# Tuning a minibinder against profilin

The target is profilin from Tetradesmus obliquus.

Target sequence: MVAGWSHTFSGLQERGLITGFAYITANGVSQPVTGPFVNECASGAASPQLQGIVAAAAAPEAPTSFDLWGTKLITLHHGNSCFMAVPTRSTGGGSNDGIVAVKAPNGVLLASFNKPTLPTIALTAVQEAAAAAFKRKRSPGDEGER

Starting binder sequence: MSEEELKELEKEFIIYTMNRVFFGNANEEDREEVEKIYEEAKELLSEEDGLEKFKEIMRKYKIDKYSDEDVDDIAEYLFERIKEYQ

Modelled complex:
């Protein structure tokens, strides 16, 4: 069975807007896992660093910096249901990826990005993709009450 | 997206980031003040110690949740982005 989120995020990756993705739920790491997330999920579970990012995506406060992929990342955006960070000392042309995390109904969707994708473009694209992936069913608001 | 649209998008994101570091939220009331500091940063690009001066500015105005180390890293990131998108 092909999950709608994986089809959507594979499309973003094929277009070059993101470099990899993962979906972490209460049941663990969902397949597929691509790009820089493969090693972070190699044991079948998200690394401690990645677990911290999953928690931050839903939290009212997020760390101003953290380690991932052997680099320090700095948080540039933390919203109610999303989170975005970029690597330190990036020249914009290096191999260091940034990350977007977006809260989904059953977990957190993660995407990595690098040049030439600007951080704000990655953030927007991932948010829109996550929203599209989980709106296949009628929303609770369709009933006409609050 | 055109090259000019990308430069404007990046400028807006830099100002947004500075606004959050200085005031905790990006809001229009503080935009003019933040933009003055953005323009000052552009002038610092040509100075030999411009990055260190920019770090000093960022440390001076940051809100308490940011450590000096994290603000220095943010400043270094922003300074390079400002340089790249001139």
């Amino acid at each position: 069975m092909v999950a709608g989120w994986s089809h959507t995020f594979s499309g973003l990756q094929e277009r070059g807007l993101i470099t990899g993705f993962a979906y972490i739920t209460a049941n663990g790491v969902s397949q597929p896992v691509t790009g820089p997330f493969v090693n972070e999920c190699a044991s079948g579970a998200a690394s401690p660093q990645l677990q911290g990012i999953v928690a931050a995506a839903a939290a009212p406060e997020a760390p101003t910096s953290f380690d991932l992929w052997g680099t320090k990342l700095i948080t540039l955006h933390h919203g109610n249901s999303c989170f975005m960070a970029v690597p330190t000392r990036s020249t914009g042309g290096g191999s260091n990826d940034g990350i977007v995390a977006v809260k989904a109904p059953n977990g957190v969707l993660l995407a990595s990005f690098n040049k030439p994708t600007l951080p704000t473009i990655a953030l927007t694209a991932v948010q829109e993709a996550a929203a599209a992936a989980f709106k296949r069913k009628r929303s609770p608001g369709d009933e006409g009450e609050r | 997206m055109s090259e000019e649209e990308l430069k404007e998008l990046e400028k807006e994101f830099i100002i947004y980031t500075m606004n959050r570091v200085f005031f905790g939220n990006a809001n229009e009331e503080d935009r003019e003040e933040v933009e003055k500091i953005y323009e000052e940063a552009k002038e610092l690009l040509s100075e030999e110690d411009g990055l260190e001066k920019f770090k000093e500015i960022m440390r001076k105005y940051k809100i308490d949740k940011y450590s000096d180390e994290d603000v220095d890293d943010i400043a270094e990131y922003l300074f390079e982005r400002i340089k790249e998108y001139q």

All structures and binding changes here are computed predictions, and none has been confirmed by measurement.

## Helix 4 and the loops at either end

So here's the deal with the Y66K, Y77I, Y85L mutant: it is predicted to bind far worse than the starting binder, which remains the working design. On binder helix 4, Y77 covers target I74, L76 and V86, whereas isoleucine trades L76 for T88. In the flanking loops, L85 lets go of target L118, and K66 hydrogen-bonds to target T64 where tyrosine packed. Losing aromatic cover over nonpolar residues is a plausible cost.

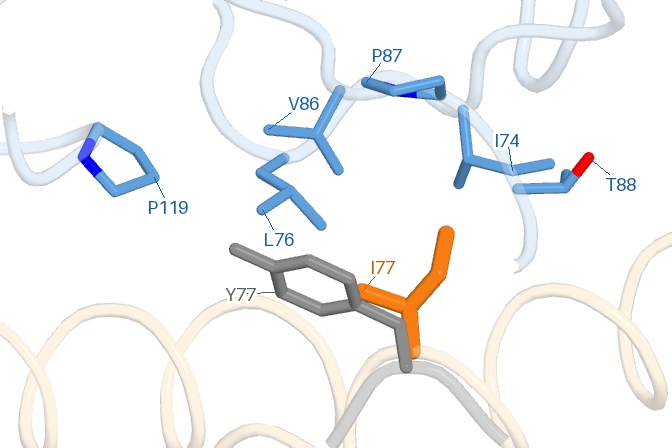
Y77I beside target I74, L76 and V86, with the old side chain gray, the new one orange and target residues blue. Only one of the repeated predictions is pictured each time, with dashes for its possible hydrogen bonds; the text counts only contacts that most of the models share.

Judged against the working design, K65R with I74K gives greatly diminished predicted binding. Binder K65 normally rests against target T64, and binder I74 against the target's own I74. The mutant has no reliable pose to inspect, but burying a lysine's charge against a hydrophobic strand residue would probably be expensive.

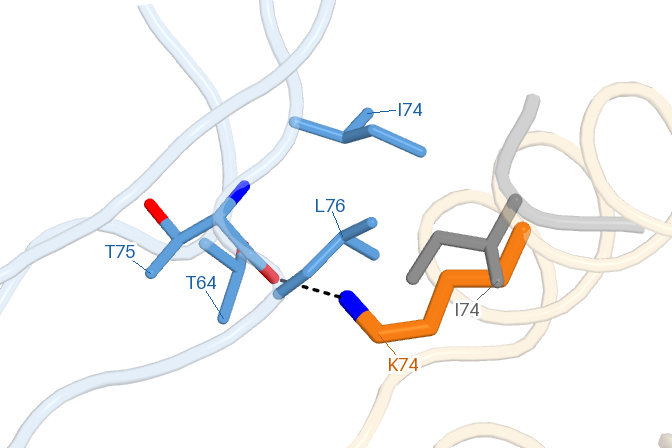
Binder I74K near target T64, I74, T75 and L76.

The calculations indicate that D70L, E80Q and E84Q together strongly disfavor complex formation. Binder D70 hydrogen-bonds to target T64 and S65 and forms a salt bridge with K72. Leucine can do neither and merely leans on target T64 and I74. The glutamines, further along helix 4, make little or no contact, so I suspect the lost polar network.

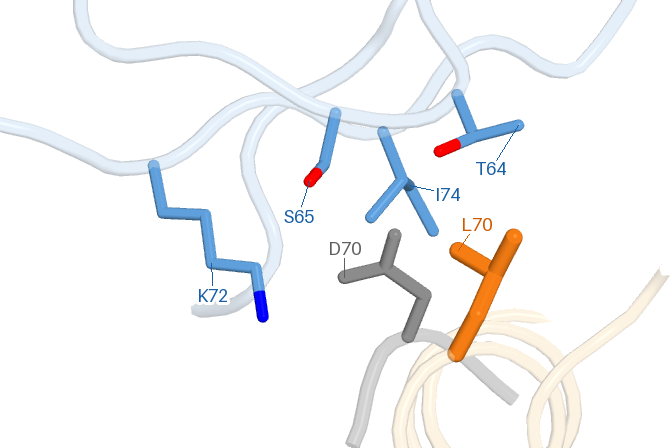
D70L among target T64, S65, K72 and I74.

Combining F13S, D70Q and D73W weakens predicted binding sharply. On helix 1, F13 lies across target L76, M84 and T120; the much smaller serine meets L118 and hydrogen-bonds to T120. Q70 keeps the hydrogen bonds to target T64 and S65, but neither it nor W73 can form the aspartates' salt bridges with target K72. Both packing and charge pairing may be at fault.

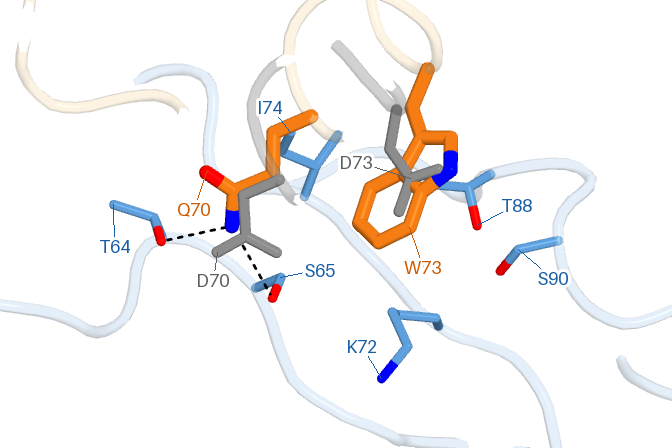
D73W and D70Q with target T64, S65, K72 and T88.

Note that the L9F, R20M, E69M mutant is expected to weaken the complex greatly. In the working design, L9 contacts target I121, R20 grazes target L76 and H78, and E69 grazes target K72. The mutant cannot be placed with confidence, so contacts do not explain the drop.

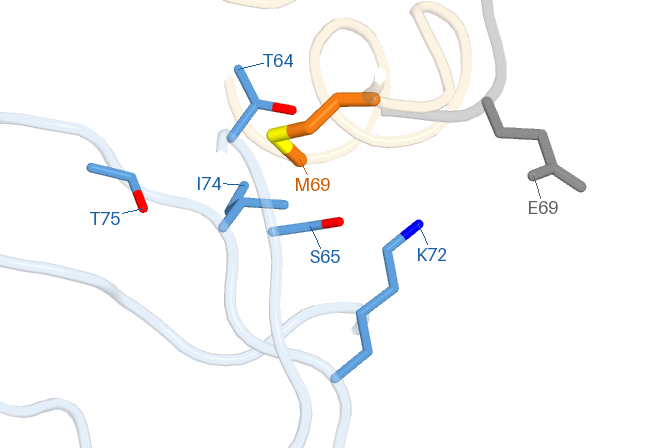
E69M laid onto the working design's pose, near target T64, S65 and K72.

With E69T, D73W and E84T, modelled binding falls a long way. Neither threonine holds a target contact. Tryptophan lies against target I74 and T88 but gives up D73's salt bridge to K72. With binder E69 also gone, that lysine has less negative charge nearby, which added bulk apparently cannot replace.

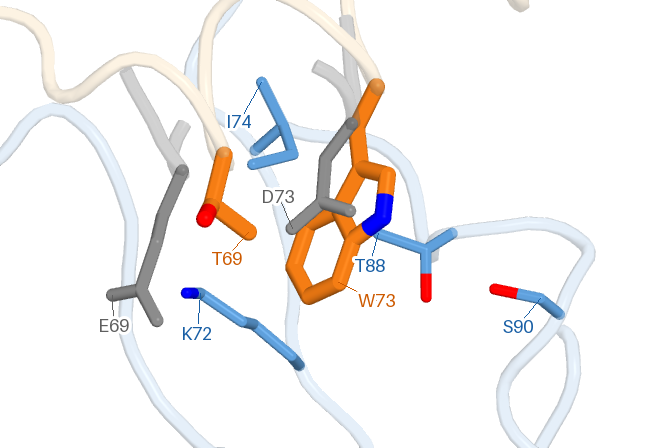
D73W and E69T beside target K72, I74 and T88.

Here's the deal with K65V plus D70E: predicted binding is far worse. Both original residues contact target T64, and the mutant yields no trustworthy pose. Glutamate keeps the charge but adds a methylene, which might spoil the fit at target T64, S65 and K72, though the valine could equally be responsible.

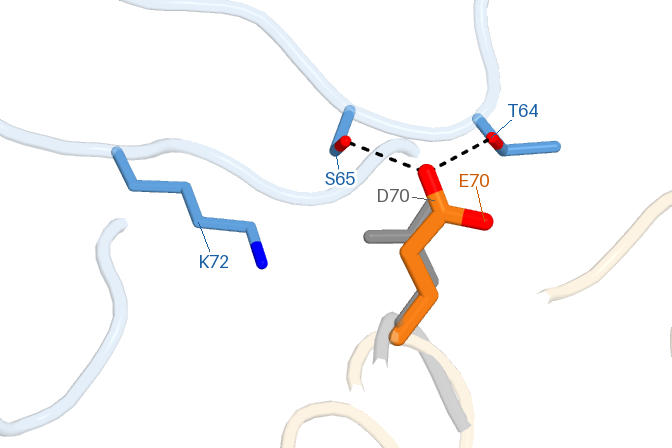
D70E with target T64, S65 and K72.

## The target's strands and neighboring loops

Compared with the working design, R20K, I74Y and E80W leave predicted binding about the same, and are not carried forward. Binder I74 touches only target I74, while tyrosine spans I74, T75 and L76 and hydrogen-bonds to the backbone of T64 and T75. Binder W80 and E76 reach target R89, and K20 only brushes target H78. The added contacts bring no net gain, perhaps because the substitutions offset one another.

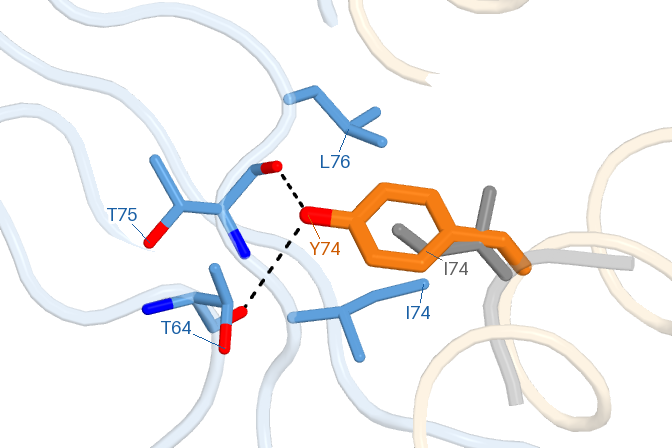
Binder I74Y against target T64, I74, T75 and L76.

By the calculations, Y16Q with D70F heavily disfavors the complex. On helix 1, Y16 both packs against and hydrogen-bonds to target H77, and glutamine does neither. F70 sits on target T64 and I74 without the aspartate's polar bonds. As with leucine, nonpolar contact looks like a poor trade here.

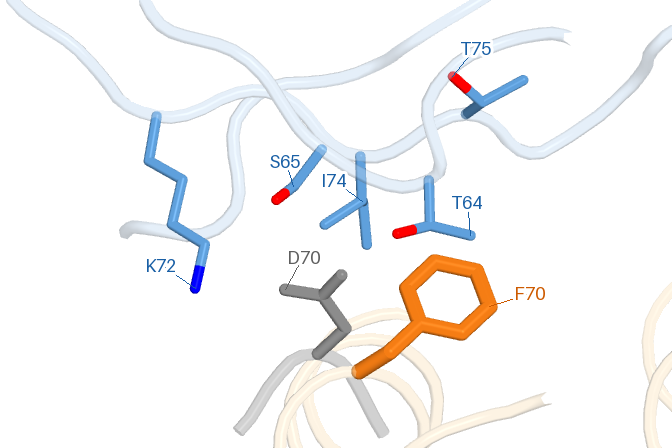
D70F near target T64, S65, K72 and I74.

E10L with E69Q weakens predicted binding. Binder L10 settles onto target L118, which glutamate only skimmed, and Q69 stays at the fringe of target K72. Meanwhile binder F13 loses target M84. That loss, or the removal of negative charge near the lysine, may outweigh the new packing.

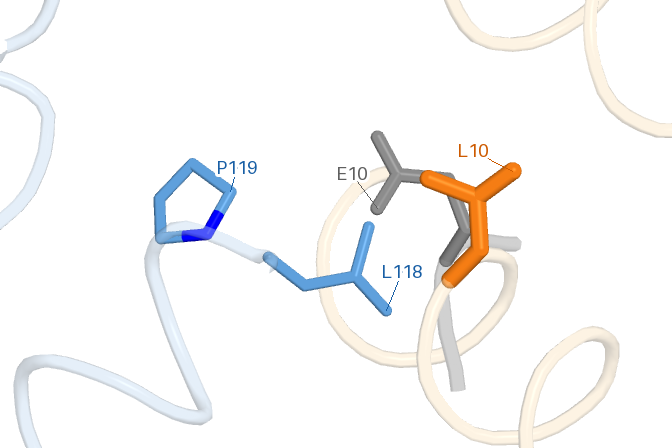
E10L beside target L118 and P119.

Note that L6R plus R20F, both on helix 1, is expected to weaken the complex. Where L6 made only glancing contact, arginine lies along target L118 and hydrogen-bonds to the backbone of P116. F20 stays marginal at target L76 and H78. Binder Y85 loses target L118, so the arginine's gain may come at another residue's expense.

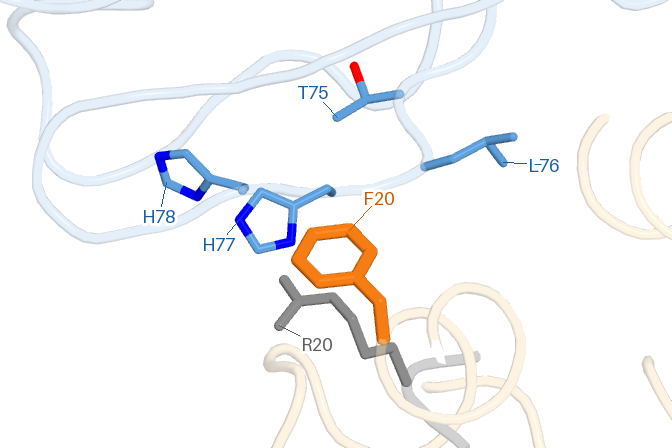
R20F near target L76, H77 and H78.

With K65E and E69R, computed binding drops steeply. In the binder's loop, E65 retains only a trace of lysine's contact with target T64. R69 puts a positive charge close to target K72, where there had been an acid. Repulsion is a reasonable explanation, although the two charge reversals cannot be separated.

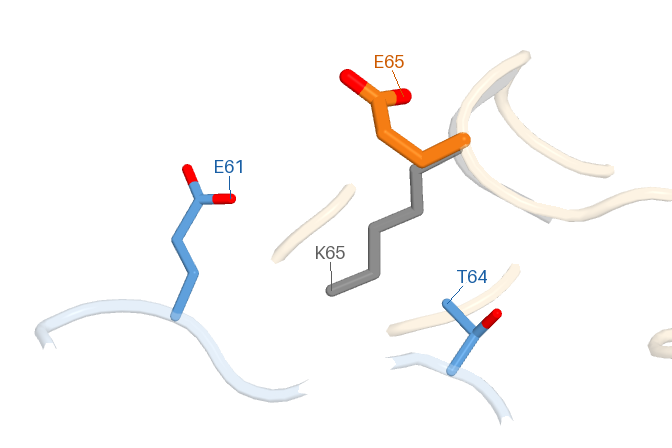
K65E with target E61 and T64.

## Helix 1 and the surface from L76 to I121

So here's the deal with Y16F, T17D and D70L: the mutant is predicted to bind far worse. The binder shifts, with F16 leaving target H77 for T120. D17 contacts target P119 and hydrogen-bonds to T120, where threonine had only brushed L76. Binder F13 comes off target L76 and M84, and L70 again lacks the aspartate's polar bonds. The new loop contacts seem too little compensation.

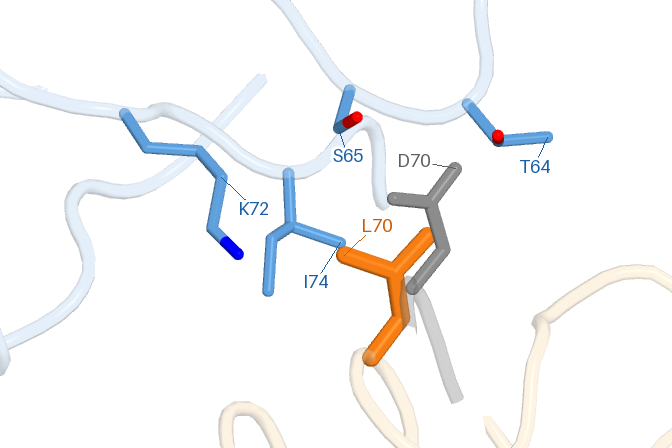
D70L beside target T64, S65, K72 and I74.

Judged against the working design, L9P, K65R and E69H give diminished predicted binding. R65 keeps contact with target T64, and H69 gains a hydrogen bond to target K72. Position 9 moves from target I121 to L118, while binder F13, Y77 and Y85 lose target M84, L76 and L118, respectively. Proline lacks a backbone NH and may distort helix 1 enough to loosen that packing.

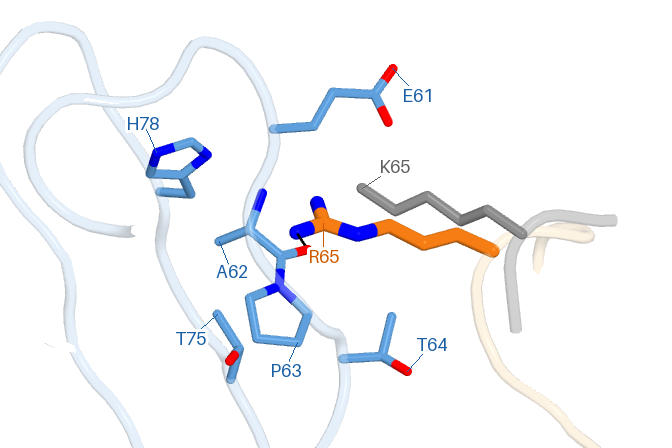
K65R near target E61, A62, P63 and T64.

The calculations indicate that Y16N with E84N is roughly neutral toward complex formation, and the working design stays. Neither asparagine holds on to the target, so Y16's grip on target H77 disappears, while binder I74 picks up target L76. The H77 contact therefore looks dispensable, which points toward D70F as the main problem in the Y16Q, D70F mutant.

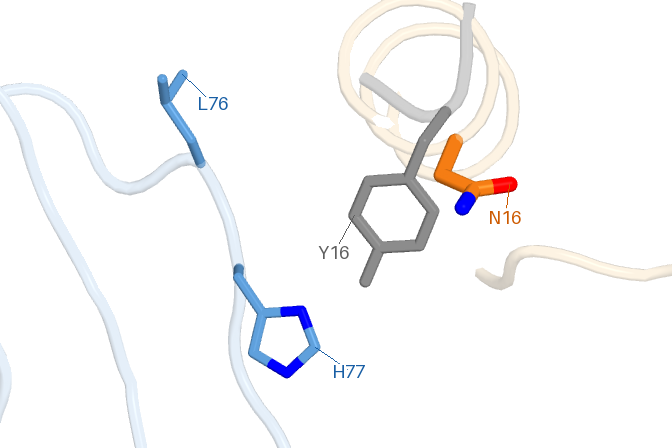
Y16N beside target L76 and H77.

F13K with E80K weakens modelled binding. K13 abandons phenylalanine's site on target L76, M84 and T120 for P119, and K80, like the glutamate, finds no steady partner. The pose shifts, taking binder Y66 off target T64 and binder Y77 off target L76. A charge probably suits the largely nonpolar site at position 13 poorly.

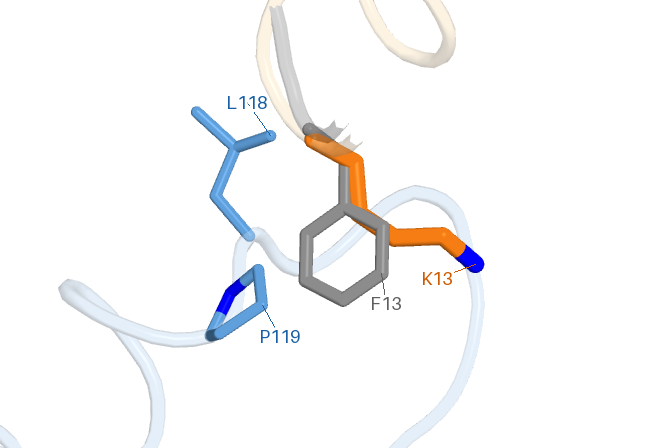
F13K near target L118 and P119, with the old binder laid onto the new pose.

Note that R20Y, Y66Q and E84S together are expected to weaken the complex severely. Y20 lies along target T75, L76 and H77, a fuller contact than arginine made, and position 84 remains unengaged. But Q66 scarcely reaches target T64, binder K65 loses it, and binder Y85 loses target L118. Loosening both loops around helix 4 may cost more than Y20 adds.

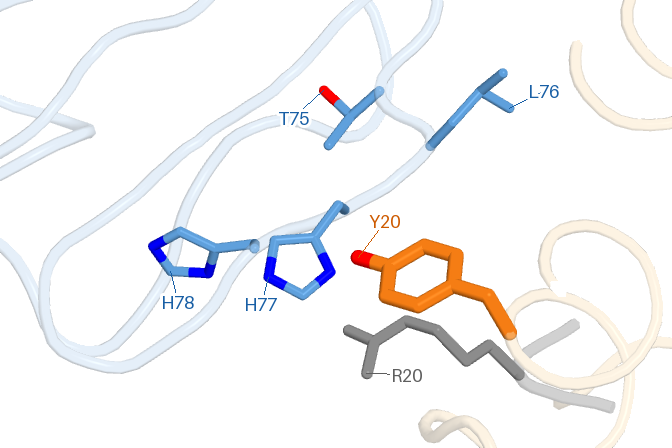
R20Y alongside target T75, L76, H77 and H78.

## Helices 1 and 4 together

With L6K and I74Y, predicted binding improves, and this mutant becomes the working design. Y74 again extends from target I74 across T75 and L76 and hydrogen-bonds to the backbone of T64 and T75. A ring tipped with a hydroxyl suits nonpolar side chains bordered by available backbone. K6 rests on target L118 more fully than leucine did, and binder M1 reaches target I121. Tyrosine is the tempting explanation, but it was part of a neutral mutant earlier, so the credit belongs to the pair.

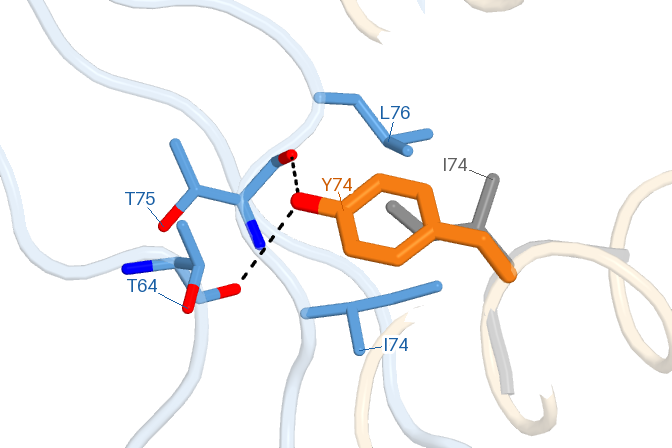
Binder I74Y with target T64, I74, T75 and L76.

Here's the deal with adding E10M, F13L and E80D: the mutant is predicted to bind better than the working design carrying K6 and Y74. M10 turns a glancing contact with target L118 into packing. L13 keeps target L76 and exchanges M84 and T120 for P119, staying hydrophobic where serine and lysine did not. D80 forms a salt bridge with target R89 that the longer glutamate lacked, and binder E76 also meets that arginine. Any of these could contribute, and all three substitutions are kept.

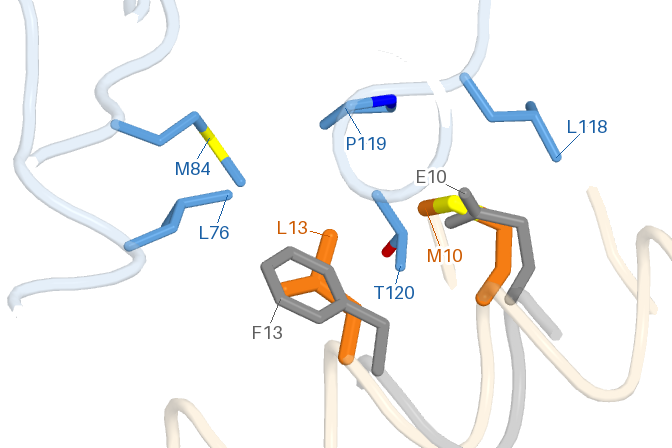
F13L and E10M with target L76, M84, L118, P119 and T120.

## The whole interface

The best design carries L6K, E10M, F13L, I74Y and E80D. It is predicted to bind far better than the start, with a confidently modelled interface.

Final sequence: MSEEEKKELMKELIIYTMNRVFFGNANEEDREEVEKIYEEAKELLSEEDGLEKFKEIMRKYKIDKYSDEDVDDYAEYLFDRIKEYQ

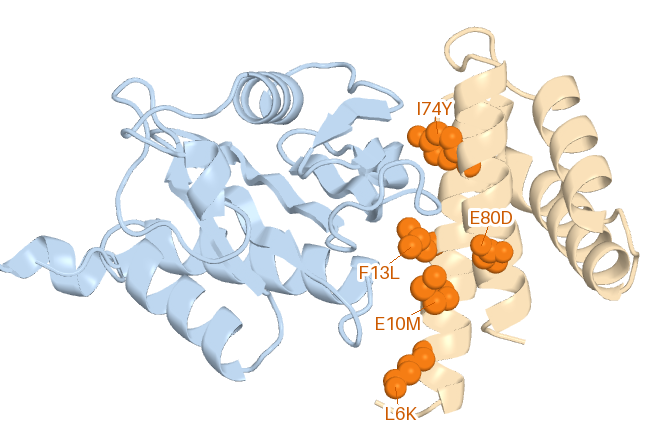
The final complex, with the target pale blue, the binder pale orange and side chains that differ from the start as orange spheres.

Because substitutions came in groups, the preferences at single positions are inferences. On helix 4, the predictions favor an aromatic center flanked by acids. Binder Y74 and Y77 cover the strand surface around target I74, L76 and V86, with Y74 also bonding to backbone. On one side, binder D70 and D73 pair with target K72, and D70 also holds target T64 and S65. On the other, binder D80 and E84 pair with target R89 and K115.

On helix 1, they favor side chains with aliphatic surface: K6, L9, M10 and L13 together cover target L76, L118, P119 and I121. In the loops, they favor keeping binder K65 and Y66 against target T64, and binder Y85 against target L118. Binder Y16 appears more negotiable.

The predictions argue against replacing binder D70 or D73, since every mutant that does so fares far worse. They also discourage lysine at binder position 74, a polar or charged residue at 13, arginine at 69 and proline within helix 1. Extra packing is not expected to pay if it costs the polar network around target T64, S65 and K72.